Tuning a minibinder against a DUF302 domain-containing protein

The target is a DUF302 domain-containing protein from the Terrabacteria group, possibly a single domain of it: MTLAISTTLHTDRFDEAVERTRAALADEGFGVLTDIDMAATLKAKLGEDMEDYRILGACNPPLAHRAVEVDRQIGLLLPCNVIVRRDPADDATVIVEAMDPQVMVQVTGEAELEPVAADAAARLRAAIAALGD

The starting minibinder is: SPSIYDLVKLLARKNPDLRKMVEDLFDKFFEKFKKMGKSDEEARELAKLLVGKIMVPIVVNSD

A model of the two together, with the target as the first chain:
């Protein structure tokens, strides 16, 4: 079962990769509402190191509105997570992974979500493809 | 490489209340997906995704 739409970038400039990801999402109508620096959080709370790892919360408001109209509880899955992380085995590789919106259908079992999930997935795939090397 | 769920569990490990929330949510979602007819593997992966999604802001903002 595939739960993510992903690509790799060949770069060691992590902050630039995050900004490229934000721009690609914006081009497809997704605003980034949340940005969690997981590596900094792990270091601050546990004193432990990990690879650069950002969790972006991306929302396309017209698509989110359509999804909420079908099922008010869909808010548990919004915004869509987009991970930007460094490959721990290769400092010059950044991995970008977006949650596949078809997960909304799998989680709820609601066929009425299929059209909005498909539209969201197509836009996320376009954003991710624009990033990929 | 760790999933968001794995990172949630790591951040929650020293807080018994957070550990219990993670375990309880996982069990509830796993049971829901099994009732929907998902395989064990599918139910587990969906439960981890939902638990990770819900708990990240909680574990990040907890002391």
């Amino acid at each position: 079962m595939t739960l993510a739409i992903s690509t790799t970038l060949h770069t060691d400039r992590f902050d630039e990769a995050v900004e490229r990801t934000r721009a690609a999402l914006a081009d497809e109508g997704f605003g980034v509402l949340t940005d969690i620096d997981m590596a900094a959080t792990l270091k601050a709370k546990l004193g432990e190191d990990m690879e650069d790892y950002r969790i972006l919360g991306a929302c396309n408001p017209p698509l989110a509105h359509r999804a909420v109209e079908v099922d008010r509880q869909i808010g548990l899955l919004l915004p869509c997570n987009v991970i930007v992380r460094r490959d721990p085995a290769d400092d010059a590789t950044v991995i970008v992974e977006a949650m596949d919106p078809q997960v909304m259908v799998q989680v709820t079992g609601e066929a009425e979500l299929e059209p909005v999930a498909a539209d969201a997935a197509a836009r996320l795939r376009a954003a991710i493809a624009a990033l990929g090397d | 490489s760790p999933s968001i769920y794995d990172l949630v569990k790591l951040l929650a490990r020293k807080n018994p209340d957070l550990r219990k929330m993670v375990e309880d949510l996982f069990d509830k979602f796993f049971e829901k997906f099994k009732k929907m007819g998902k395989s064990d593997e599918e139910a587990r992966e969906l439960a981890k995704l939902l638990v990770g999604k819900i708990m990240v802001p909680i574990v990040v903002n907890s002391d």

Nothing here has been measured; both the structures and the outcomes come from computation.

Step 1. Is L10F/F33Y/L49K in the binder expected to favour or disfavour binding?

Prediction: It strongly disfavours binding, so the starting design stays. Originally, binder Leu10 rests on target Leu42 and Leu46, Phe33 on target Val107, and Leu49 on target Leu3, Met99 and Val103. The variant cannot be placed reliably. A charged lysine in Leu49's nonpolar patch is a plausible cause, though the mutations are not separated.

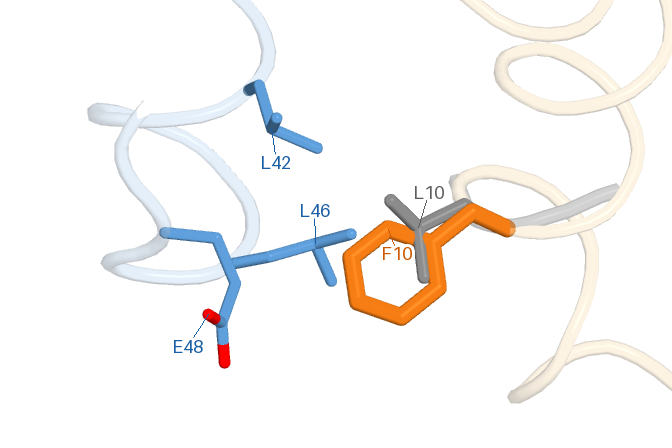
L10F, with the old side chain gray, the new one orange, and target Leu42, Leu46 and Glu48 blue. Here and below, any dashes link polar atoms that lie close in one sampled model; a bond that most other predictions lack is treated as absent in the text.

Step 2. Would S62D count as affinity-maturing in the model?

Prediction: No, affinity stays flat, and serine is kept. Either residue in this binder loop hydrogen-bonds to target Lys45 through its backbone, which probably explains why the side chain matters little.

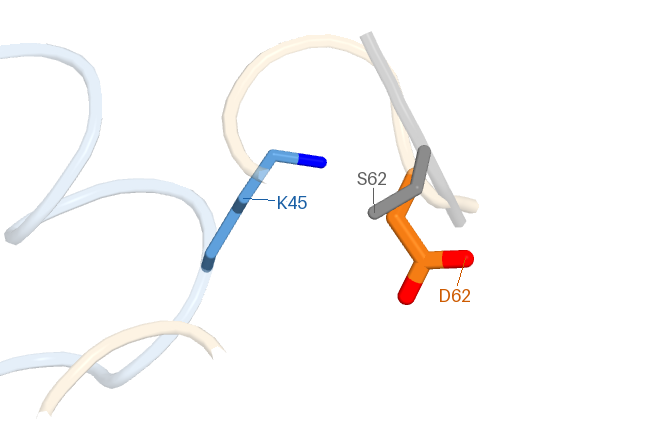
S62D beside target Lys45.

Step 3. Is F29W predicted to harm binding?

Prediction: No, it is likely very beneficial, and the variant becomes the best design so far. Phe29, in the binder's second helix, has no stable target contact, whereas tryptophan reaches target Leu76. Binder Ile54 also meets Leu76 now, although binder Leu50 loses target Val107. The larger ring seems to extend the hydrophobic interface.

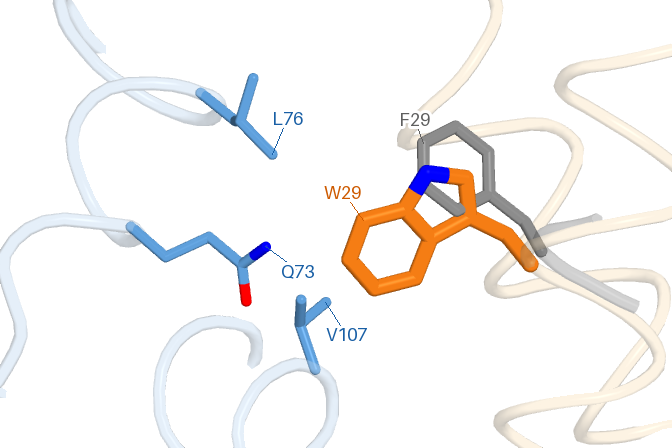
F29W with target Gln73, Leu76 and Val107.

Step 4. Where does P2R/L7N/I54V land relative to the best design so far?

Prediction: Below it, so it is dropped. Binder Arg2 keeps the backbone hydrogen bond to target Tyr53 and adds contact with target Met50. However, Asn7 in the binder's first helix loses leucine's contacts with target Leu42 and Tyr53, and both the shorter Val54 and binder Trp29 disengage from target Leu76. Either loss of packing could be responsible.

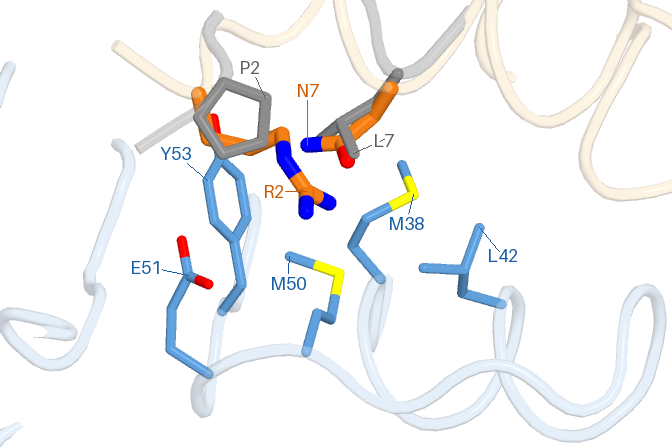
L7N and P2R with target Met38, Leu42, Met50, Glu51 and Tyr53.

Step 5. Does L7Y/L50F/K53S strengthen or weaken the modelled complex?

Prediction: It weakens it greatly and is discarded. Beforehand, binder Leu7 sits among target Met38, Leu42, Met50 and Tyr53, and Leu50 touches target Leu77. Binder Lys53 lies along target Leu77 and Leu78 and hydrogen-bonds to the backbone of target Pro79. No trustworthy arrangement emerges afterwards; the rings may crowd their sites, and serine may be too short to replace lysine.

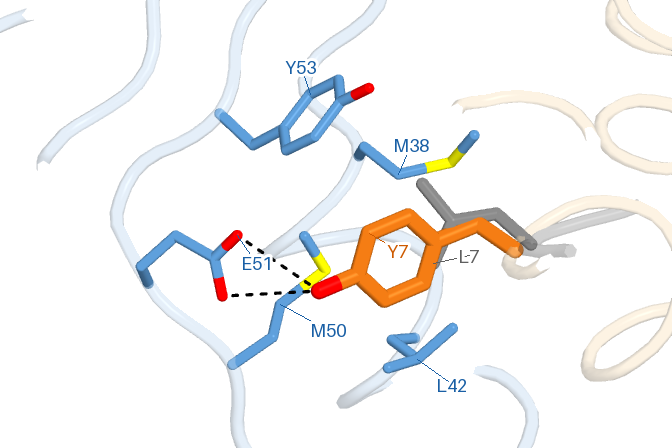
L7Y among target Met38, Leu42, Met50, Glu51 and Tyr53.

Step 6. How does M36Y/E42A/E45I affect the computed favourability of binding?

Prediction: It goes down, and the mutations are left behind. Binder residue 36 only grazes the target around Val107, before and after. In the binder's third helix, Ala42 largely gives up target Met1, while Ile45 turns a faint contact with target Met1 and Leu3 into packing. Binder Lys53 gains a hydrogen bond to target Asn81, but Leu49 loses target Met99. These mixed changes offer no clear cause.

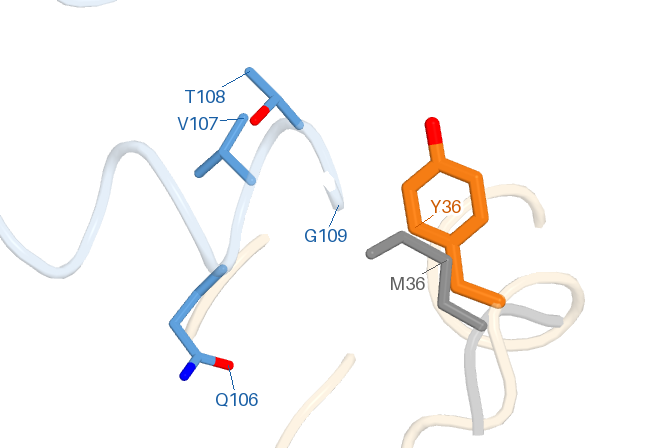
M36Y near target Gln106, Val107, Thr108 and Gly109.

Step 7. Should we expect P2M/L10Y/L50Y to favour or disfavour binding?

Prediction: It heavily disfavours binding and is rejected. Both tyrosines keep the leucines' partners, and binder Tyr10 adds a hydrogen bond to target Glu48. Yet the binder's first two residues lose hydrogen bonds to target Glu51 and Tyr53, Leu11 leaves target Met38, and Trp29 leaves target Leu76. Fitting bulkier residues may disturb packing elsewhere.

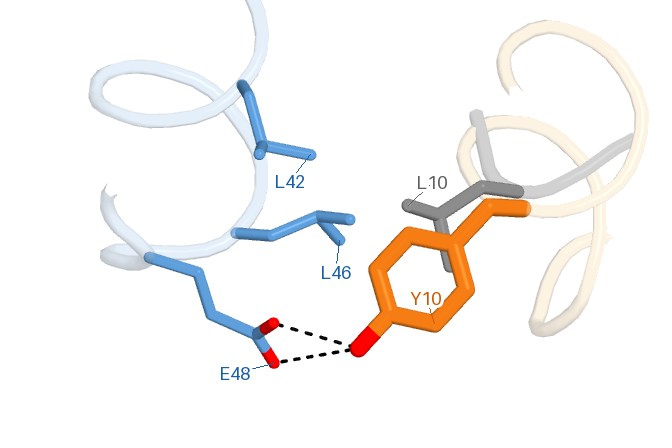
L10Y with target Leu42, Leu46 and Glu48.

Step 8. Would S1I/M36I/K53Y mature the predicted affinity?

Prediction: No, it erodes affinity severely and is not kept. The variant has no dependable placement. Isoleucine lacks the hydroxyl of binder Ser1, a residue that hydrogen-bonds to target Glu51 and Arg85, while binder Met36 has little contact to lose. A rigid tyrosine may fit poorly where flexible Lys53 reaches the backbone of target Pro79, but its role is not isolated.

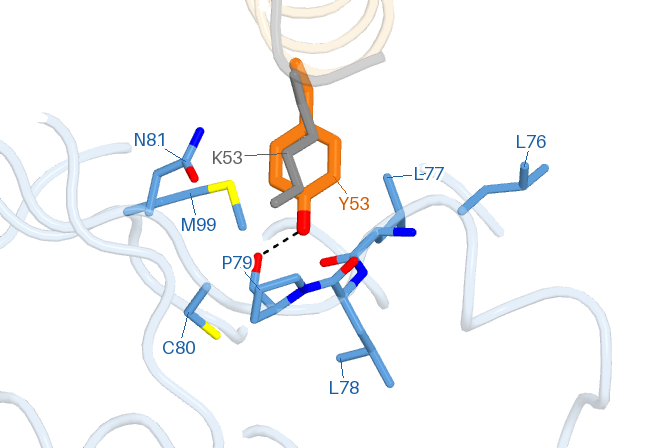
K53Y with target Leu76 through Asn81, and Met99.

Step 9. Is L7N alone expected to harm binding?

Prediction: Yes, it is likely harmful, so leucine stays. Asparagine retains target Met38 and Met50 but loses Leu42 and Tyr53. This largely nonpolar pocket appears poorly suited to a polar amide, which may also account for part of step 4.

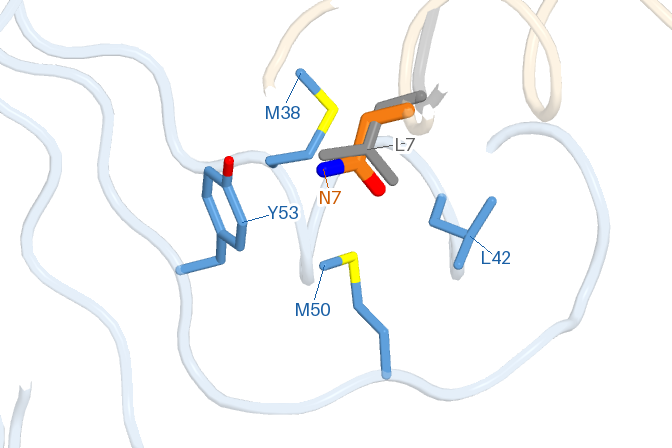
L7N among target Met38, Leu42, Met50 and Tyr53.

Step 10. Where does W29R/F33L/S62A stand against the best design so far?

Prediction: Below it, and it is set aside. Binder Leu33 still meets target Val107, and Ala62 keeps the backbone bond to target Lys45. Arg29 finds no lasting partner, however, and binder Ile54 also lets go of target Leu76. Undoing the packing gained in step 3 is a likely explanation, though binder Pro2 loses its bond to target Tyr53 too.

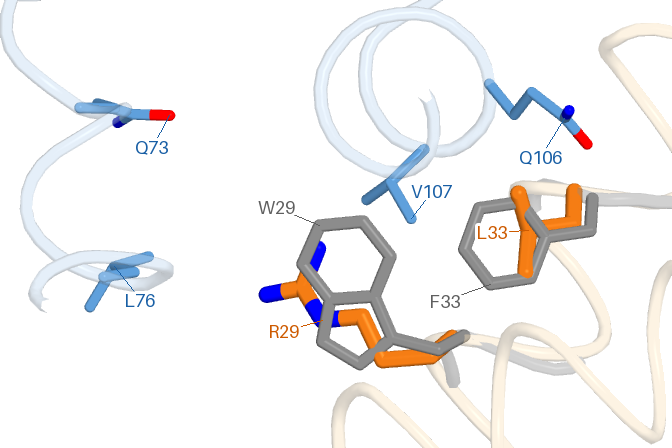
F33L and W29R with target Gln73, Leu76, Gln106 and Val107.

Step 11. Does S62A alone strengthen or weaken the predicted complex?

Prediction: It does neither, and serine remains. The backbone hydrogen bond to target Lys45 survives, as it does with aspartate. This points to the other two mutations as the source of the decline in step 10.

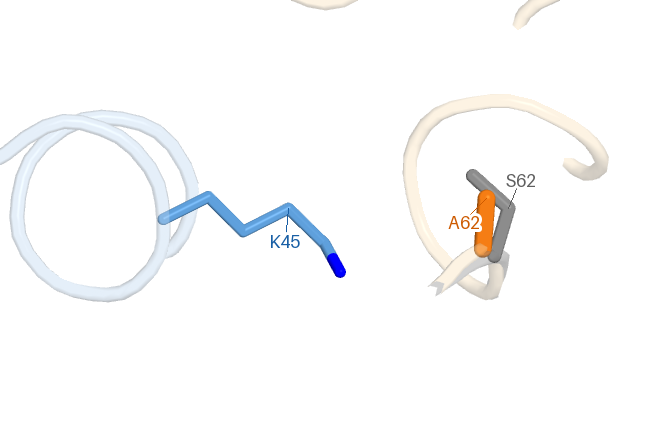
S62A beside target Lys45.

Step 12. What does E45S do to the computed favourability of binding?

Prediction: It is unaffected, and the mutation is not adopted. Glutamate and serine both merely brush target Met1 and Leu3, so there seems to be little interaction to lose.

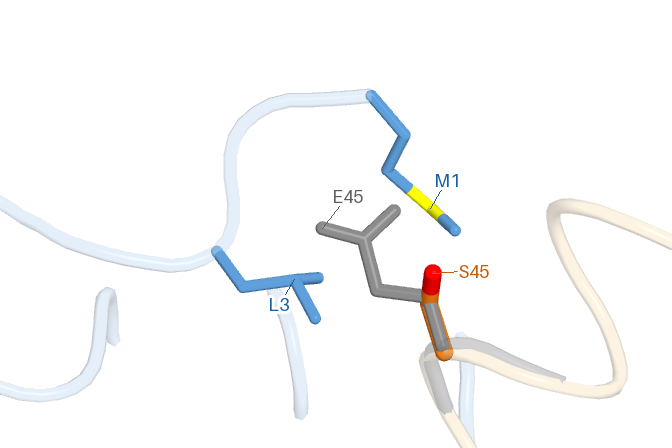
E45S near target Met1 and Leu3.

Step 13. Does L10A/L11E/V60L favour or disfavour binding in the model?

Prediction: It sharply disfavours binding and is abandoned. Binder Leu10 and Leu11 normally share target Leu42 and Leu46, with Leu11 also against target Met38, Thr41 and Lys45. Binder Val60 contacts target Ile36, Thr41 and Lys45. The variant's position is uncertain, but shrinking one leucine and charging the other plausibly dismantles a hydrophobic anchor.

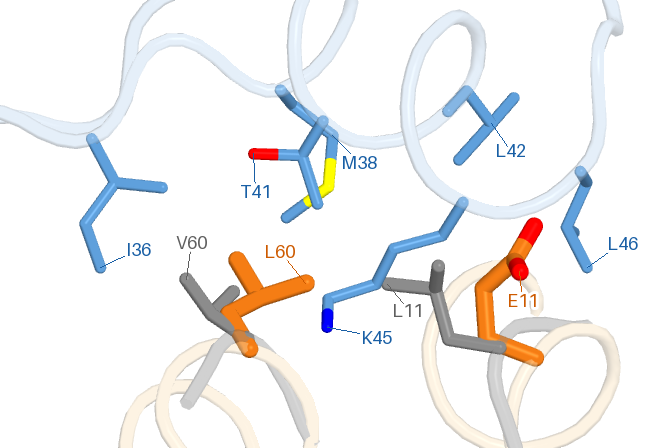
L11E and V60L, overlaid on the earlier design's pose, with target Ile36, Met38, Thr41, Leu42, Lys45 and Leu46.

Step 14. Would S3E be expected to mature affinity?

Prediction: No, affinity stays level, and the design is unchanged. This binder loop position only skims target Tyr53 with either residue, so the new charge apparently finds no partner.

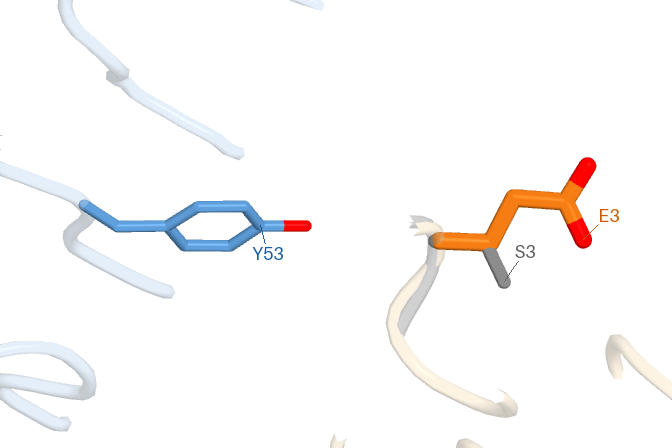
S3E near target Tyr53.

Step 15. Is P2K/E45A/D63N likely to harm predicted binding?

Prediction: No, it is likely beneficial, and this becomes the best design so far. Binder Lys2 loses proline's backbone bond to target Tyr53, while residues 45 and 63 remain marginal, near target Leu3 and Lys45 respectively. Binder Lys53 gains a hydrogen bond to target Asn81, but Ser1 loses its bonds to target Glu51 and Arg85. The contacts do not readily explain the gain. All three mutations make the binder more positive, which might suit this acidic target, but none can be credited alone.

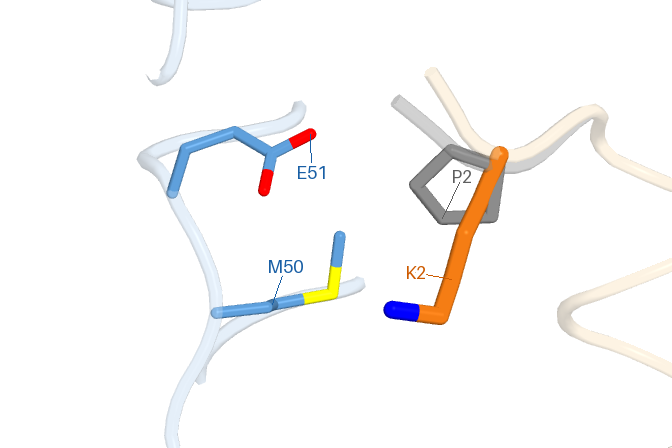
P2K near target Met50 and Glu51.

Step 16. Where does L11E fall relative to the best design so far?

Prediction: Far below it, so leucine is retained. Leu11 nestles against target Thr41, Leu42, Lys45 and Leu46, whereas glutamate keeps only Leu42. Binder Val60 also loses target Thr41. Burying a carboxylate here is probably costly, even with a target lysine nearby.

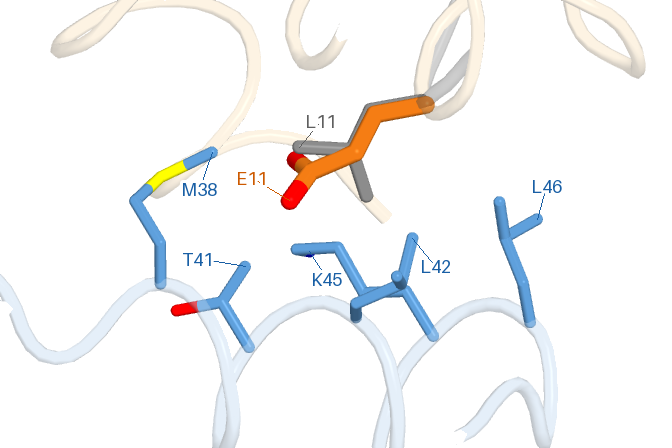
L11E among target Met38, Thr41, Leu42, Lys45 and Leu46.

Step 17. Does S3Q/A45Y/K53Q make the modelled complex stronger or weaker?

Prediction: Weaker, and it is not carried forward. Binder Gln3 stays peripheral, and Tyr45 gains packing against target Met1 and Leu3, but binder Leu49 loses that same Leu3. Binder Gln53 preserves the hydrogen bonds to target Pro79 and Asn81 yet loses target Leu78. Lysine's long chain or charge may matter, or the tyrosine may compete with Leu49.

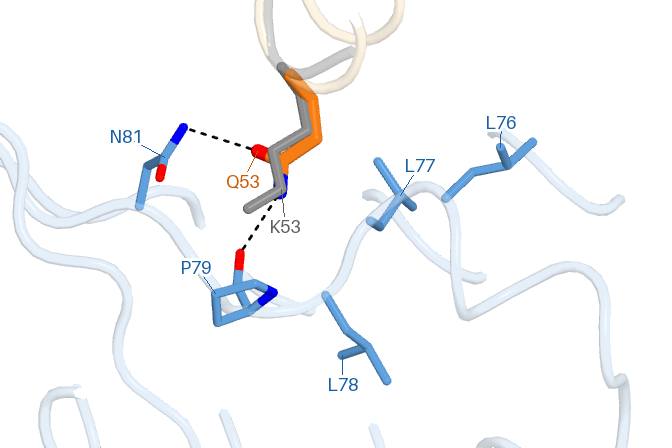
K53Q with target Leu76, Leu77, Leu78, Pro79 and Asn81.

Step 18. How does the computed favourability of binding respond to E42M?

Prediction: It is essentially unaffected, and glutamate stays. Both side chains lie against target Met1, suggesting that either offers enough hydrocarbon. An added contact between binder Leu46 and target Leu3 brings no evident benefit.

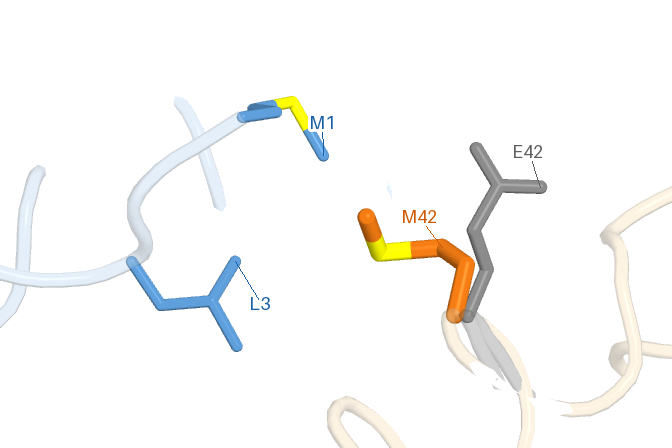
E42M with target Met1 and Leu3.

The overall best is the step 15 design, P2K/F29W/E45A/D63N. It is predicted to be far better than the start, with a confidently modelled interface: SKSIYDLVKLLARKNPDLRKMVEDLFDKWFEKFKKMGKSDEEARALAKLLVGKIMVPIVVNSN

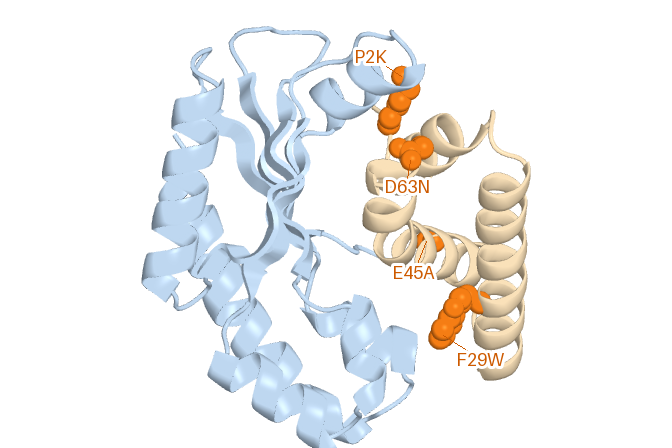
The final complex, with the target pale blue, the binder pale orange, and side chains that differ from the start as orange spheres.

The predictions favour a binder that covers this target's nonpolar patches with well-fitted hydrophobic side chains. On the binder's first helix, that means Ile4 against target Ile55 and Ile83, and leucines at 7, 10 and 11 across the surface around target Met38, Leu42 and Leu46, with binder Arg13 forming a salt bridge to target Glu48. On the second, a large aromatic at 29 reaching target Leu76 gives the clearest single gain, while Phe33 covers target Val107. The third supplies nonpolar Leu46, Leu49, Leu50, Ile54, Val56 and Val60, plus Lys53, which combines packing with hydrogen bonds to target Pro79 and Asn81.

Binder positions 3, 42, 45 and 62 tolerate the single mutations tried, and a more positive rim may help. The predictions argue against a polar residue at 7 or a negative charge at 11. Less certainly, since these mutations come only in groups, they discourage charge at 29 or 49, aromatics at 10 or 50, and replacing Lys53.